An arginine sits on a helix of Mini-ribonuclease 3 from Bacillota, one turn from a glutamate and a valine, so that opposite charges and a greasy patch share one small stretch of surface. This enzyme is our target, and an 82-residue minibinder lays two helices across that site.

Target sequence: MFNNLNNFPSRPRLLSPSSLAYIGDSVFEVFIRTFLLEKGGKPNRLHQEAIKYVNATAQANLLEELRPELTKEEAVIVRRGRNTKTNSPSNVDQATYQYSTAFEALIGYLYLAGEEERLLELFAKIKELLHADRD

Starting binder: QEEEKEEENEEIKKLIDALEDLADFFEEYAEELKELIKESEDGDDEDGKEYKEGLKILIEKLESFKKKVQKIIEELRKKLAQ

Backbone model:
């Protein structure tokens, strides 16, 4: 369990939204790949299956599904992550990048804030959504 | 002032502790996966090789994540020195 992570900061906002998003990216990727390993996915396709769920479009869709369940504090973090768009690359899909960044910043924030139960609740919901969209 | 700076430094220390725990988790998980590869009895057929390759990719990502987290920790420690 993550109970031994109890020295969590009370102010993860001291990190930039991009740093929060990078932390969230790493946490979410580990979550997805562990989830696929536990399902006993096909050999060599672990990486290809993970890409289906960690890409910016998938993350943006997950954020929209989670939006009604966000607390006020979580909504602030999501808004900060979306506002990073002013520094995005000039490529198309800026809105998608903004939403994926917001999703990742939310995950990173919850991890660093020590919100273990909340993070596990969101992961359980994400697992449900990924099962429903499998087909 | 001085109390506010001290409170901010304590929160930075807590943030560093959380990030160090995360980096340790990435390292420990990577080591567990390396042991899983060593214990695999399916290693010589095409399916076993492909499975091990998938695990190796995850190991590489975990090691990369650890390094990036450590760089963030270094930046935070510089803030404490100020």
């Amino acid at each position: 369990m993550f109970n031994n992570l109890n020295n969590f900061p009370s102010r993860p906002r001291l990190l930039s939204p991009s740093s929060l998003a990078y932390i969230g990216d790493s946490v979410f990727e580990v979550f997805i790949r562990t989830f696929l390993l536990e399902k006993g996915g096909k050999p060599n396709r672990l990486h290809q299956e993970a890409i289906k769920y960690v890409n910016a479009t998938a993350q943006a869709n997950l954020l929209e599904e989670l939006r009604p369940e966000l607390t006020k504090e979580e909504a602030v973090i999501v808004r900060r992550g979306r506002n990073t768009k002013t520094n995005s690359p000039s490529n198309v899909d800026q809105a998608t990048y903004q939403y994926s960044t917001a999703f990742e910043a939310l995950i990173g924030y919850l991890y660093l804030a020590g919100e273990e139960e909340r993070l596990l609740e969101l992961f359980a919901k994400i697992k449900e959504l990924l099962h429903a969209d499998r087909d | 002032q001085e109390e506010e700076k001290e409170e901010e430094n304590e929160e930075i220390k807590k943030l560093i502790d959380a990030l160090e725990d995360l980096a340790d988790f990435f390292e420990e998980y990577a080591e567990e996966l390396k042991e899983l590869i060593k214990e695999s009895e399916d290693g010589d057929d095409e399916d076993g090789k492909e499975y091990k390759e998938g695990l190796k990719i995850l190991i590489e990502k975990l090691e990369s994540f650890k390094k990036k987290v450590q760089k963030i920790i270094e930046e935070l420690r510089k803030k404490l020195a100020q």

Every structure here, and every verdict on whether binding improves, weakens or holds, is computed rather than measured.

At the start, binder helix 1 rests L19, L22 and F26 against target I23, V27 and V30, while helix 2 runs from target N44 past R33 to Y22. Each step makes replacements in the current lead, the best binder so far.

Problem: What happens with L15→M and L62→D?

Solution: The variant is far superior by the score, and both replacements are carried forward. On helix 2, binder L62 only grazed target V30, whereas D62 forms a salt bridge with target R33. On helix 1, M15 keeps target L112 and trades target P9 and L15 for L14. Giving the arginine a negative partner is a plausible source of the gain, though neither replacement is tested alone.

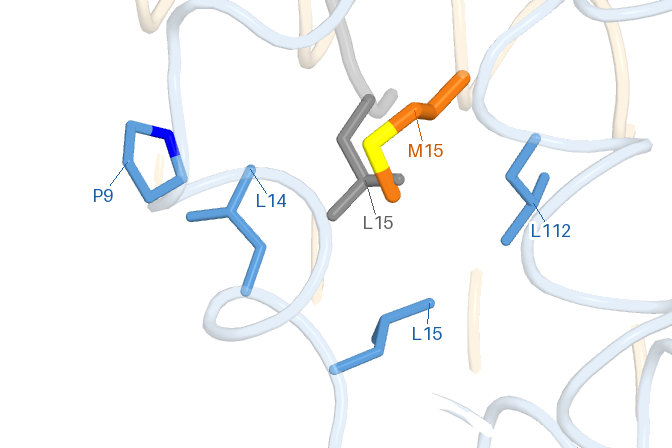
Binder L15→M beside target P9, L14, L15 and L112, with the old side chain gray, the new one orange and target residues blue. In every panel, a dashed line is a polar contact in that particular model; only those that persist from model to model count as bonds in the text.

Problem: How do E7→Q, A18→N, Y51→R and K68→R fare?

Solution: By the score, the set is inferior and is dropped. Binder N18 adds hydrogen bonds to the backbone of target Y111 and L112, and R68 exchanges packing on target Y22 for a salt bridge with target D25. Binder R51 still meets target N44, and position 7 has no lasting contact. Extra polar contacts do not guarantee better predicted binding.

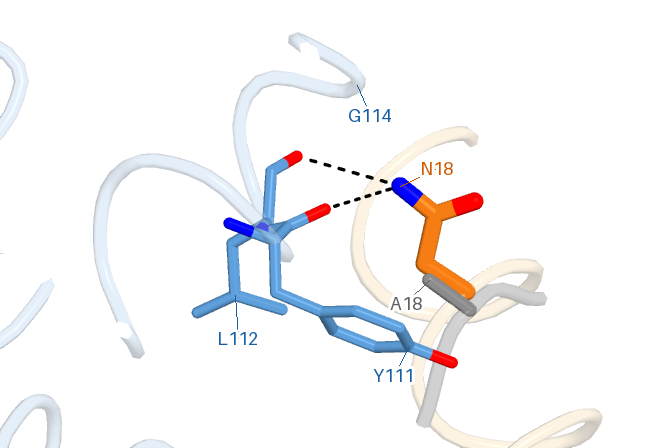
Binder A18→N with target Y111, L112 and G114.

Problem: What comes of Y51→L and E75→T, both on helix 2?

Solution: This pair is far inferior by the score. Binder Y51 lay against target N44 and E75 brushed target S19, but the variant cannot be placed reliably on the target, so there are no new contacts to interpret.

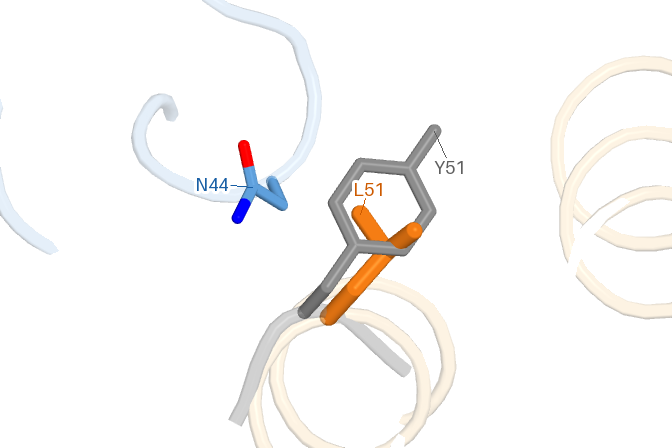
Binder Y51→L with target N44.

Problem: Where do L19→K, L55→Q, L58→I and F65→H take the design?

Solution: They leave it far inferior by the score, with no dependable binding arrangement. In the current lead, binder L19 covers target I23 and L112, L55 meets target P43 and N44, L58 meets target R33, L46 and H47, and F65 lies over target D25, S26 and E29. Making three of these hydrophobic side chains polar at once probably sacrifices too much packing.

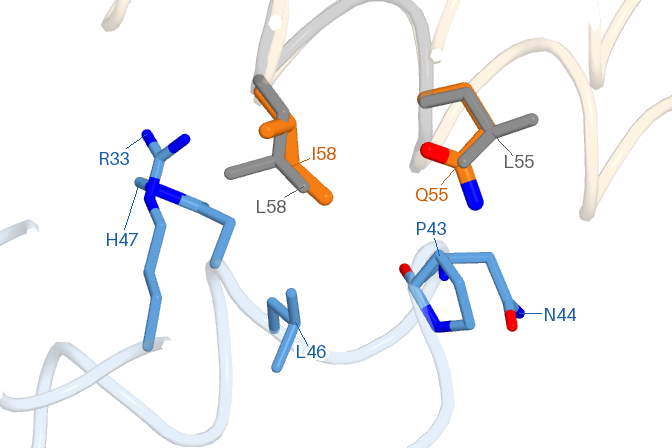
Binder L58→I and L55→Q, laid onto the earlier design's pose, with target R33, P43, N44, L46 and H47.

Problem: What is the effect of E8→W with K68→M?

Solution: The result is far inferior by the score. Binder W8 retains target L14 and adds target R11, while M68 leans on target Y22 as the lysine did. These contacts do not explain the drop.

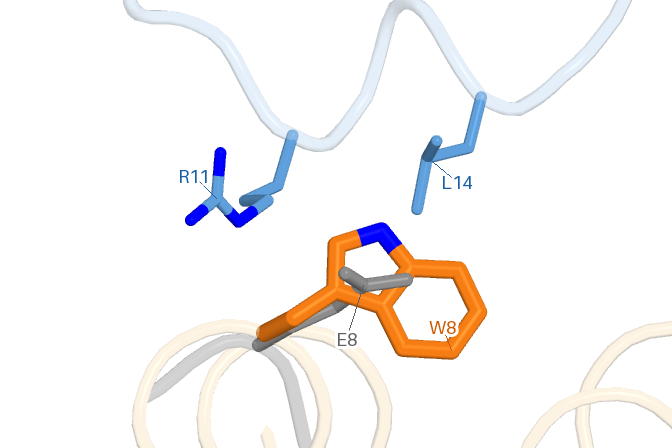
Binder E8→W with target R11 and L14.

Problem: How does the design respond to L55→A and L58→I?

Solution: By the score, it is far inferior. Binder A55 holds target P43 but loses N44, and I58 holds target R33 but loses L46 and H47. A short alanine and an isoleucine that branches near the backbone seem to cover this target helix less well than two leucines.

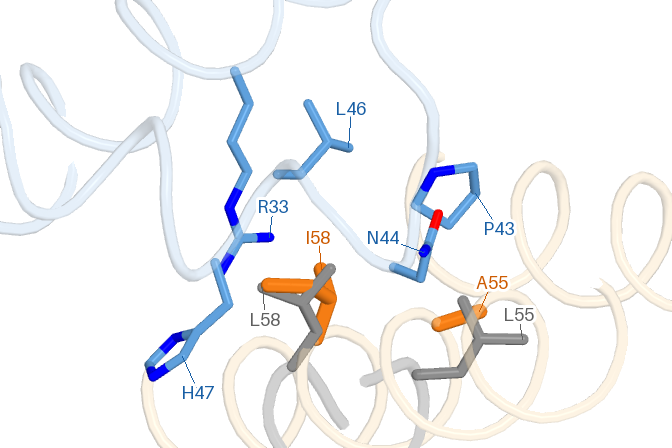
Binder L58→I and L55→A with target R33, P43, N44, L46 and H47.

Problem: What about L55→Q with K61→R?

Solution: The variant ranks far inferior by the score. Binder R61 keeps the salt bridge to target E29 and adds one to D25, but sits near the positive target R33. Binder Q55 lets go of target P43 and N44. Lost packing, charge repulsion or both may outweigh the added bridge.

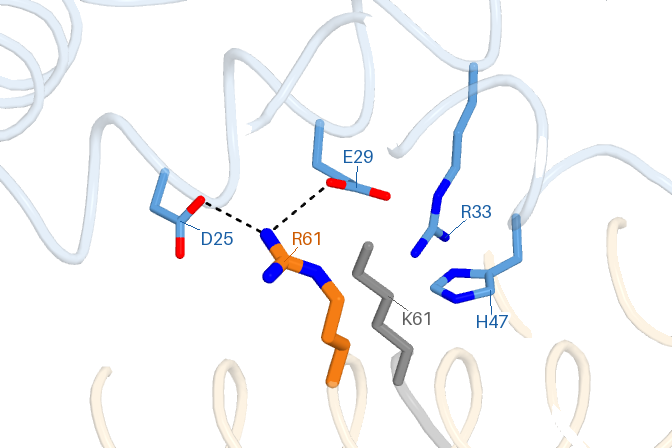
Binder K61→R with target D25, E29, R33 and H47.

Problem: How do Y51→V and K61→Y compare with the current lead?

Solution: They are far inferior by the score, and no trustworthy pose emerges. Tyrosine cannot reproduce the salt bridge from binder K61 to target E29, and valine has less reach than the ring that met target N44. Either could matter.

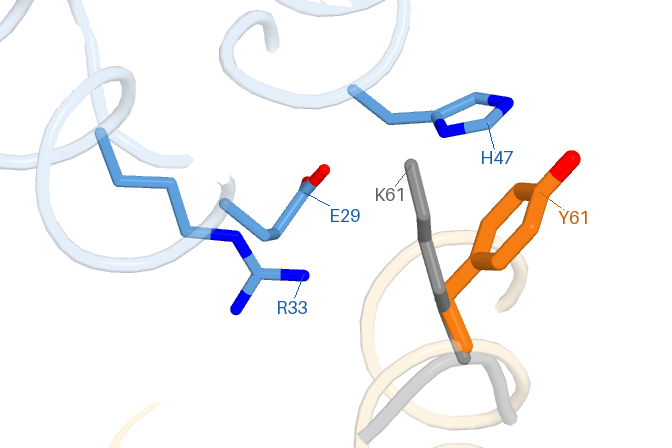
Binder K61→Y with target E29, R33 and H47.

Problem: What follows from E7→A, K14→R, A18→R and Y29→W, all on helix 1?

Solution: This set is superior by the score and becomes the current lead. Binder R18 keeps alanine's packing and backbone hydrogen bond with target Y111, extends over target L112 and G114, and hydrogen bonds to the L112 backbone. Binder W29 rests on target R33 as tyrosine did, while positions 7 and 14 make no lasting contact. Arginine may suit the exposed carbonyls where this target helix ends, but the credit belongs to the set.

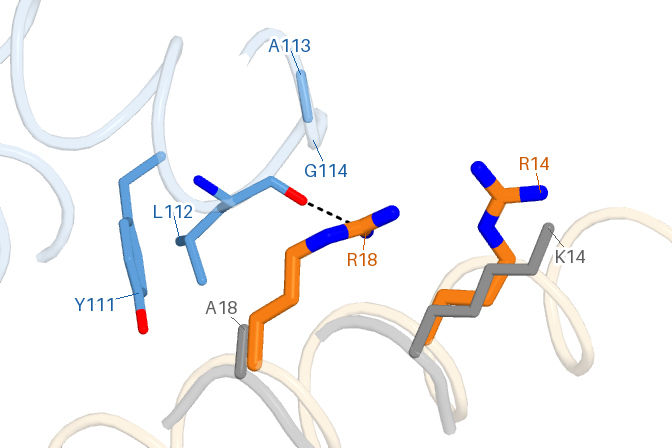
Binder A18→R and K14→R with target Y111, L112, A113 and G114.

Problem: What does pairing L55→M with L58→I do?

Solution: It yields a design that is inferior by the score. Binder M55 preserves the contacts with target P43 and N44, while I58 keeps target L46 but shifts from H47 to N44. Both remain hydrophobic, which suggests that shape matters here too.

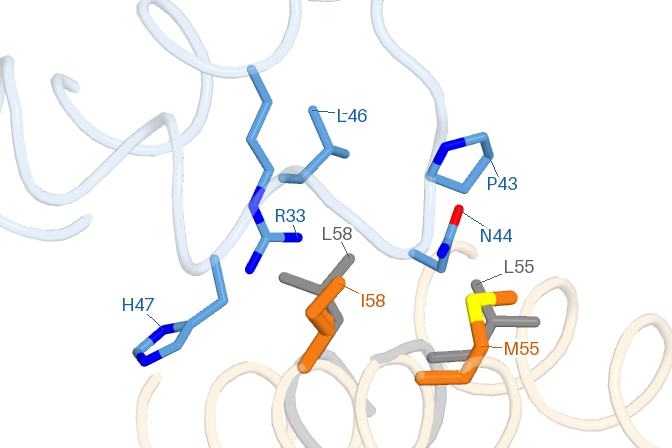
Binder L58→I and L55→M with target R33, P43, N44, L46 and H47.

Problem: How do E11→Q and I57→M turn out?

Solution: The score is about level, and the current lead stays. Binder Q11 gives up packing on target R11 and only skims target L14, while M57 takes over isoleucine's contact with target H47. Both positions appear to allow some variation.

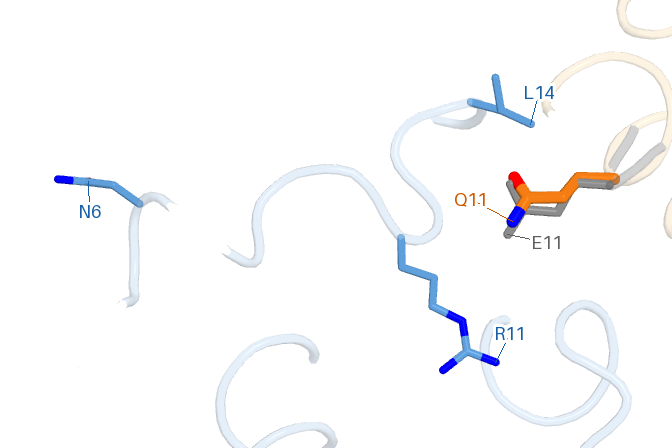
Binder E11→Q with target N6, R11 and L14.

Problem: What results from E6→A, R18→K, L19→T and L58→S?

Solution: The combination is inferior by the score. Binder T19 scarcely reaches target I23 and L112, and S58 loses leucine's packing on target L46 and H47. Binder K18 lacks the hydrogen bond to the target L112 backbone, and position 6 stays off the interface. Small polar side chains probably leave the two leucine sites underfilled.

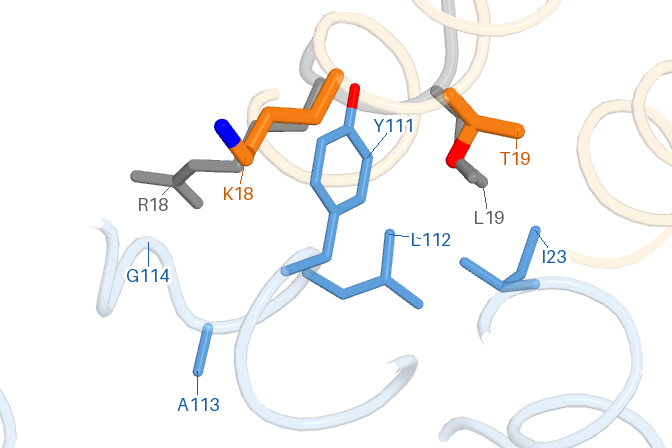
Binder R18→K and L19→T with target I23, Y111, L112 and G114.

Problem: Where does a step with E8→Q and L19→M land?

Solution: By the score, it is inferior. Binder M19 still lies against target I23 and L112, but Q8 loosens its contact with target L14, and binder M15 slips off target L15. The cost may lie in weaker packing at this end of helix 1.

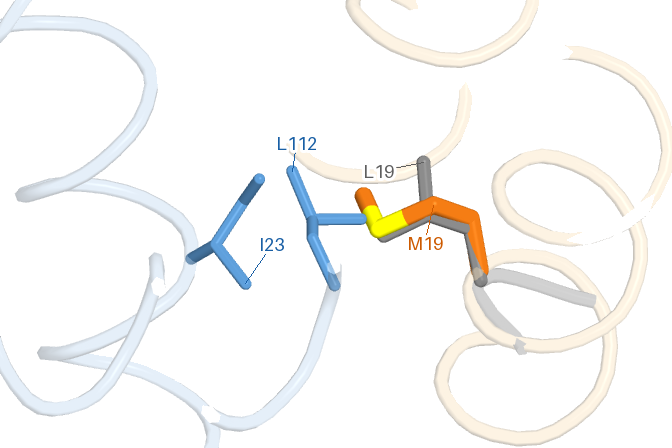
Binder L19→M with target I23 and L112.

Problem: What do F65→L and K68→L bring?

Solution: The pair proves inferior by the score. Binder L68 settles against target Y22, which lysine only brushes in the current lead. However, L65 keeps just target S26, losing D25 and E29, and binder K61 loses its salt bridge to target E29. Those losses may outweigh the gain.

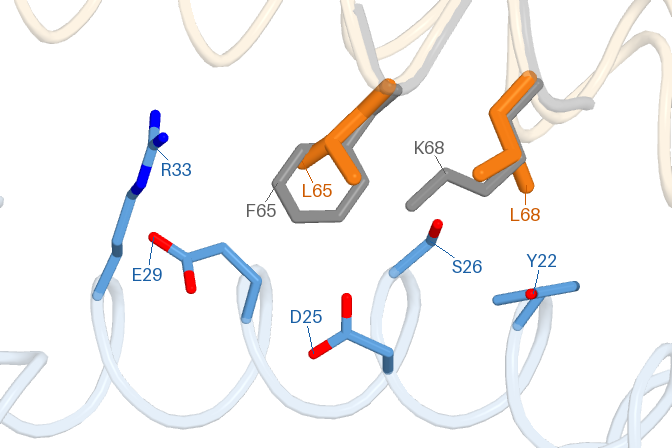
Binder F65→L and K68→L with target Y22, D25, S26, E29 and R33.

Problem: How does a variant with D21→E, L58→F, F65→L and I72→R do?

Solution: It is far inferior by the score, and its position on the target is uncertain. Binder D21 only grazed target Y111, but L58 and F65 were well packed, and I72 sat against target L15 and I23. A charge facing that hydrophobic pair could be costly, as could extra bulk at binder position 58.

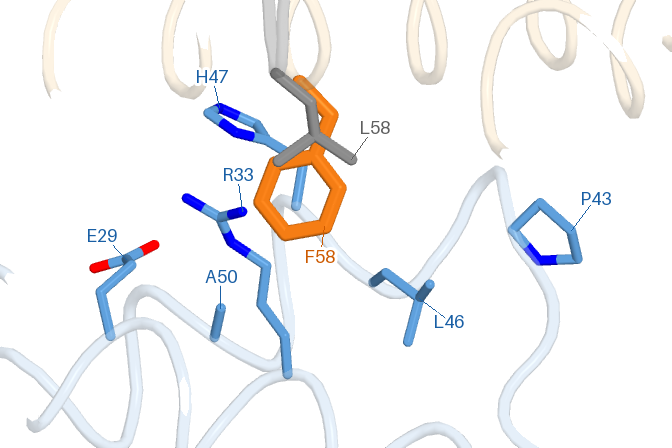
Binder L58→F with target R33, P43, L46 and H47.

Problem: What is the verdict on F26→Y and V69→L?

Solution: The design is superior by the score, and both replacements join the current lead. Binder Y26 keeps the ring's packing on target S26 and V30 and adds a hydrogen bond to the target S26 backbone. On helix 2, V69 hardly reached the target, whereas the longer L69 presses against target Y22 and S26. Each modestly extends a side chain, and either or both may help.

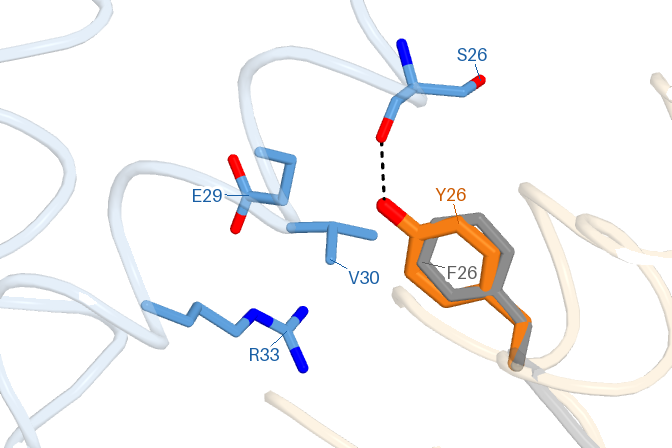
Binder F26→Y with target S26, E29, V30 and R33.

Problem: What changes with E11→S and F65→K?

Solution: The score is roughly unchanged, so neither is kept. Binder S11 hydrogen bonds to target R11 in place of a salt bridge. Binder K65 trades broad ring packing for a salt bridge with target D25 and a hydrogen bond to target S26, suggesting that matched polar contacts can stand in for the ring.

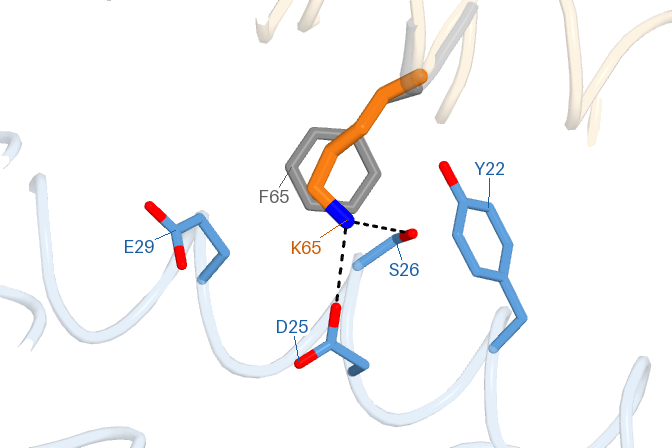
Binder F65→K with target Y22, D25, S26 and E29.

The best design overall carries E7→A, K14→R, L15→M, A18→R, F26→Y, Y29→W, L62→D and V69→L. It is far superior to the start by the score, and its interface is predicted with confidence.

Final binder: QEEEKEAENEEIKRMIDRLEDLADFYEEWAEELKELIKESEDGDDEDGKEYKEGLKILIEKDESFKKKLQKIIEELRKKLAQ

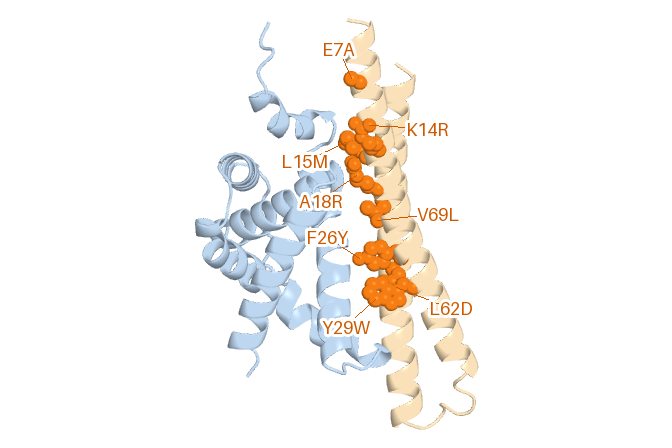
The whole final complex, with the target pale blue, the binder pale orange and side chains that differ from the start as orange spheres.

Against this target, the predictions favor a hydrophobic face edged with matched charges. On binder helix 1, that means M15 and L19 against target L112, L22 against target Y111, and aromatic rings at 25, 26 and 29 over target V30. Binder R18 and Y26 combine packing with hydrogen bonds to the target backbone.

On helix 2, they favor Y51, L55 and L58 against the target stretch from P43 to H47, with K61 facing target E29 and D62 facing target R33. Binder L69 and I72 supply aliphatic packing around target Y22 and I23. Binder position 65 appears to accept phenylalanine or lysine, and positions 11 and 57 show some latitude.

Because replacements always come in groups, these preferences are inferences. The predictions argue against shrinking, reshaping or adding polarity to binder leucines 19, 55 and 58, and every variant that replaces binder E8, Y51, K61 or K68 also falls behind. They favor new polar contacts most where the existing packing largely survives.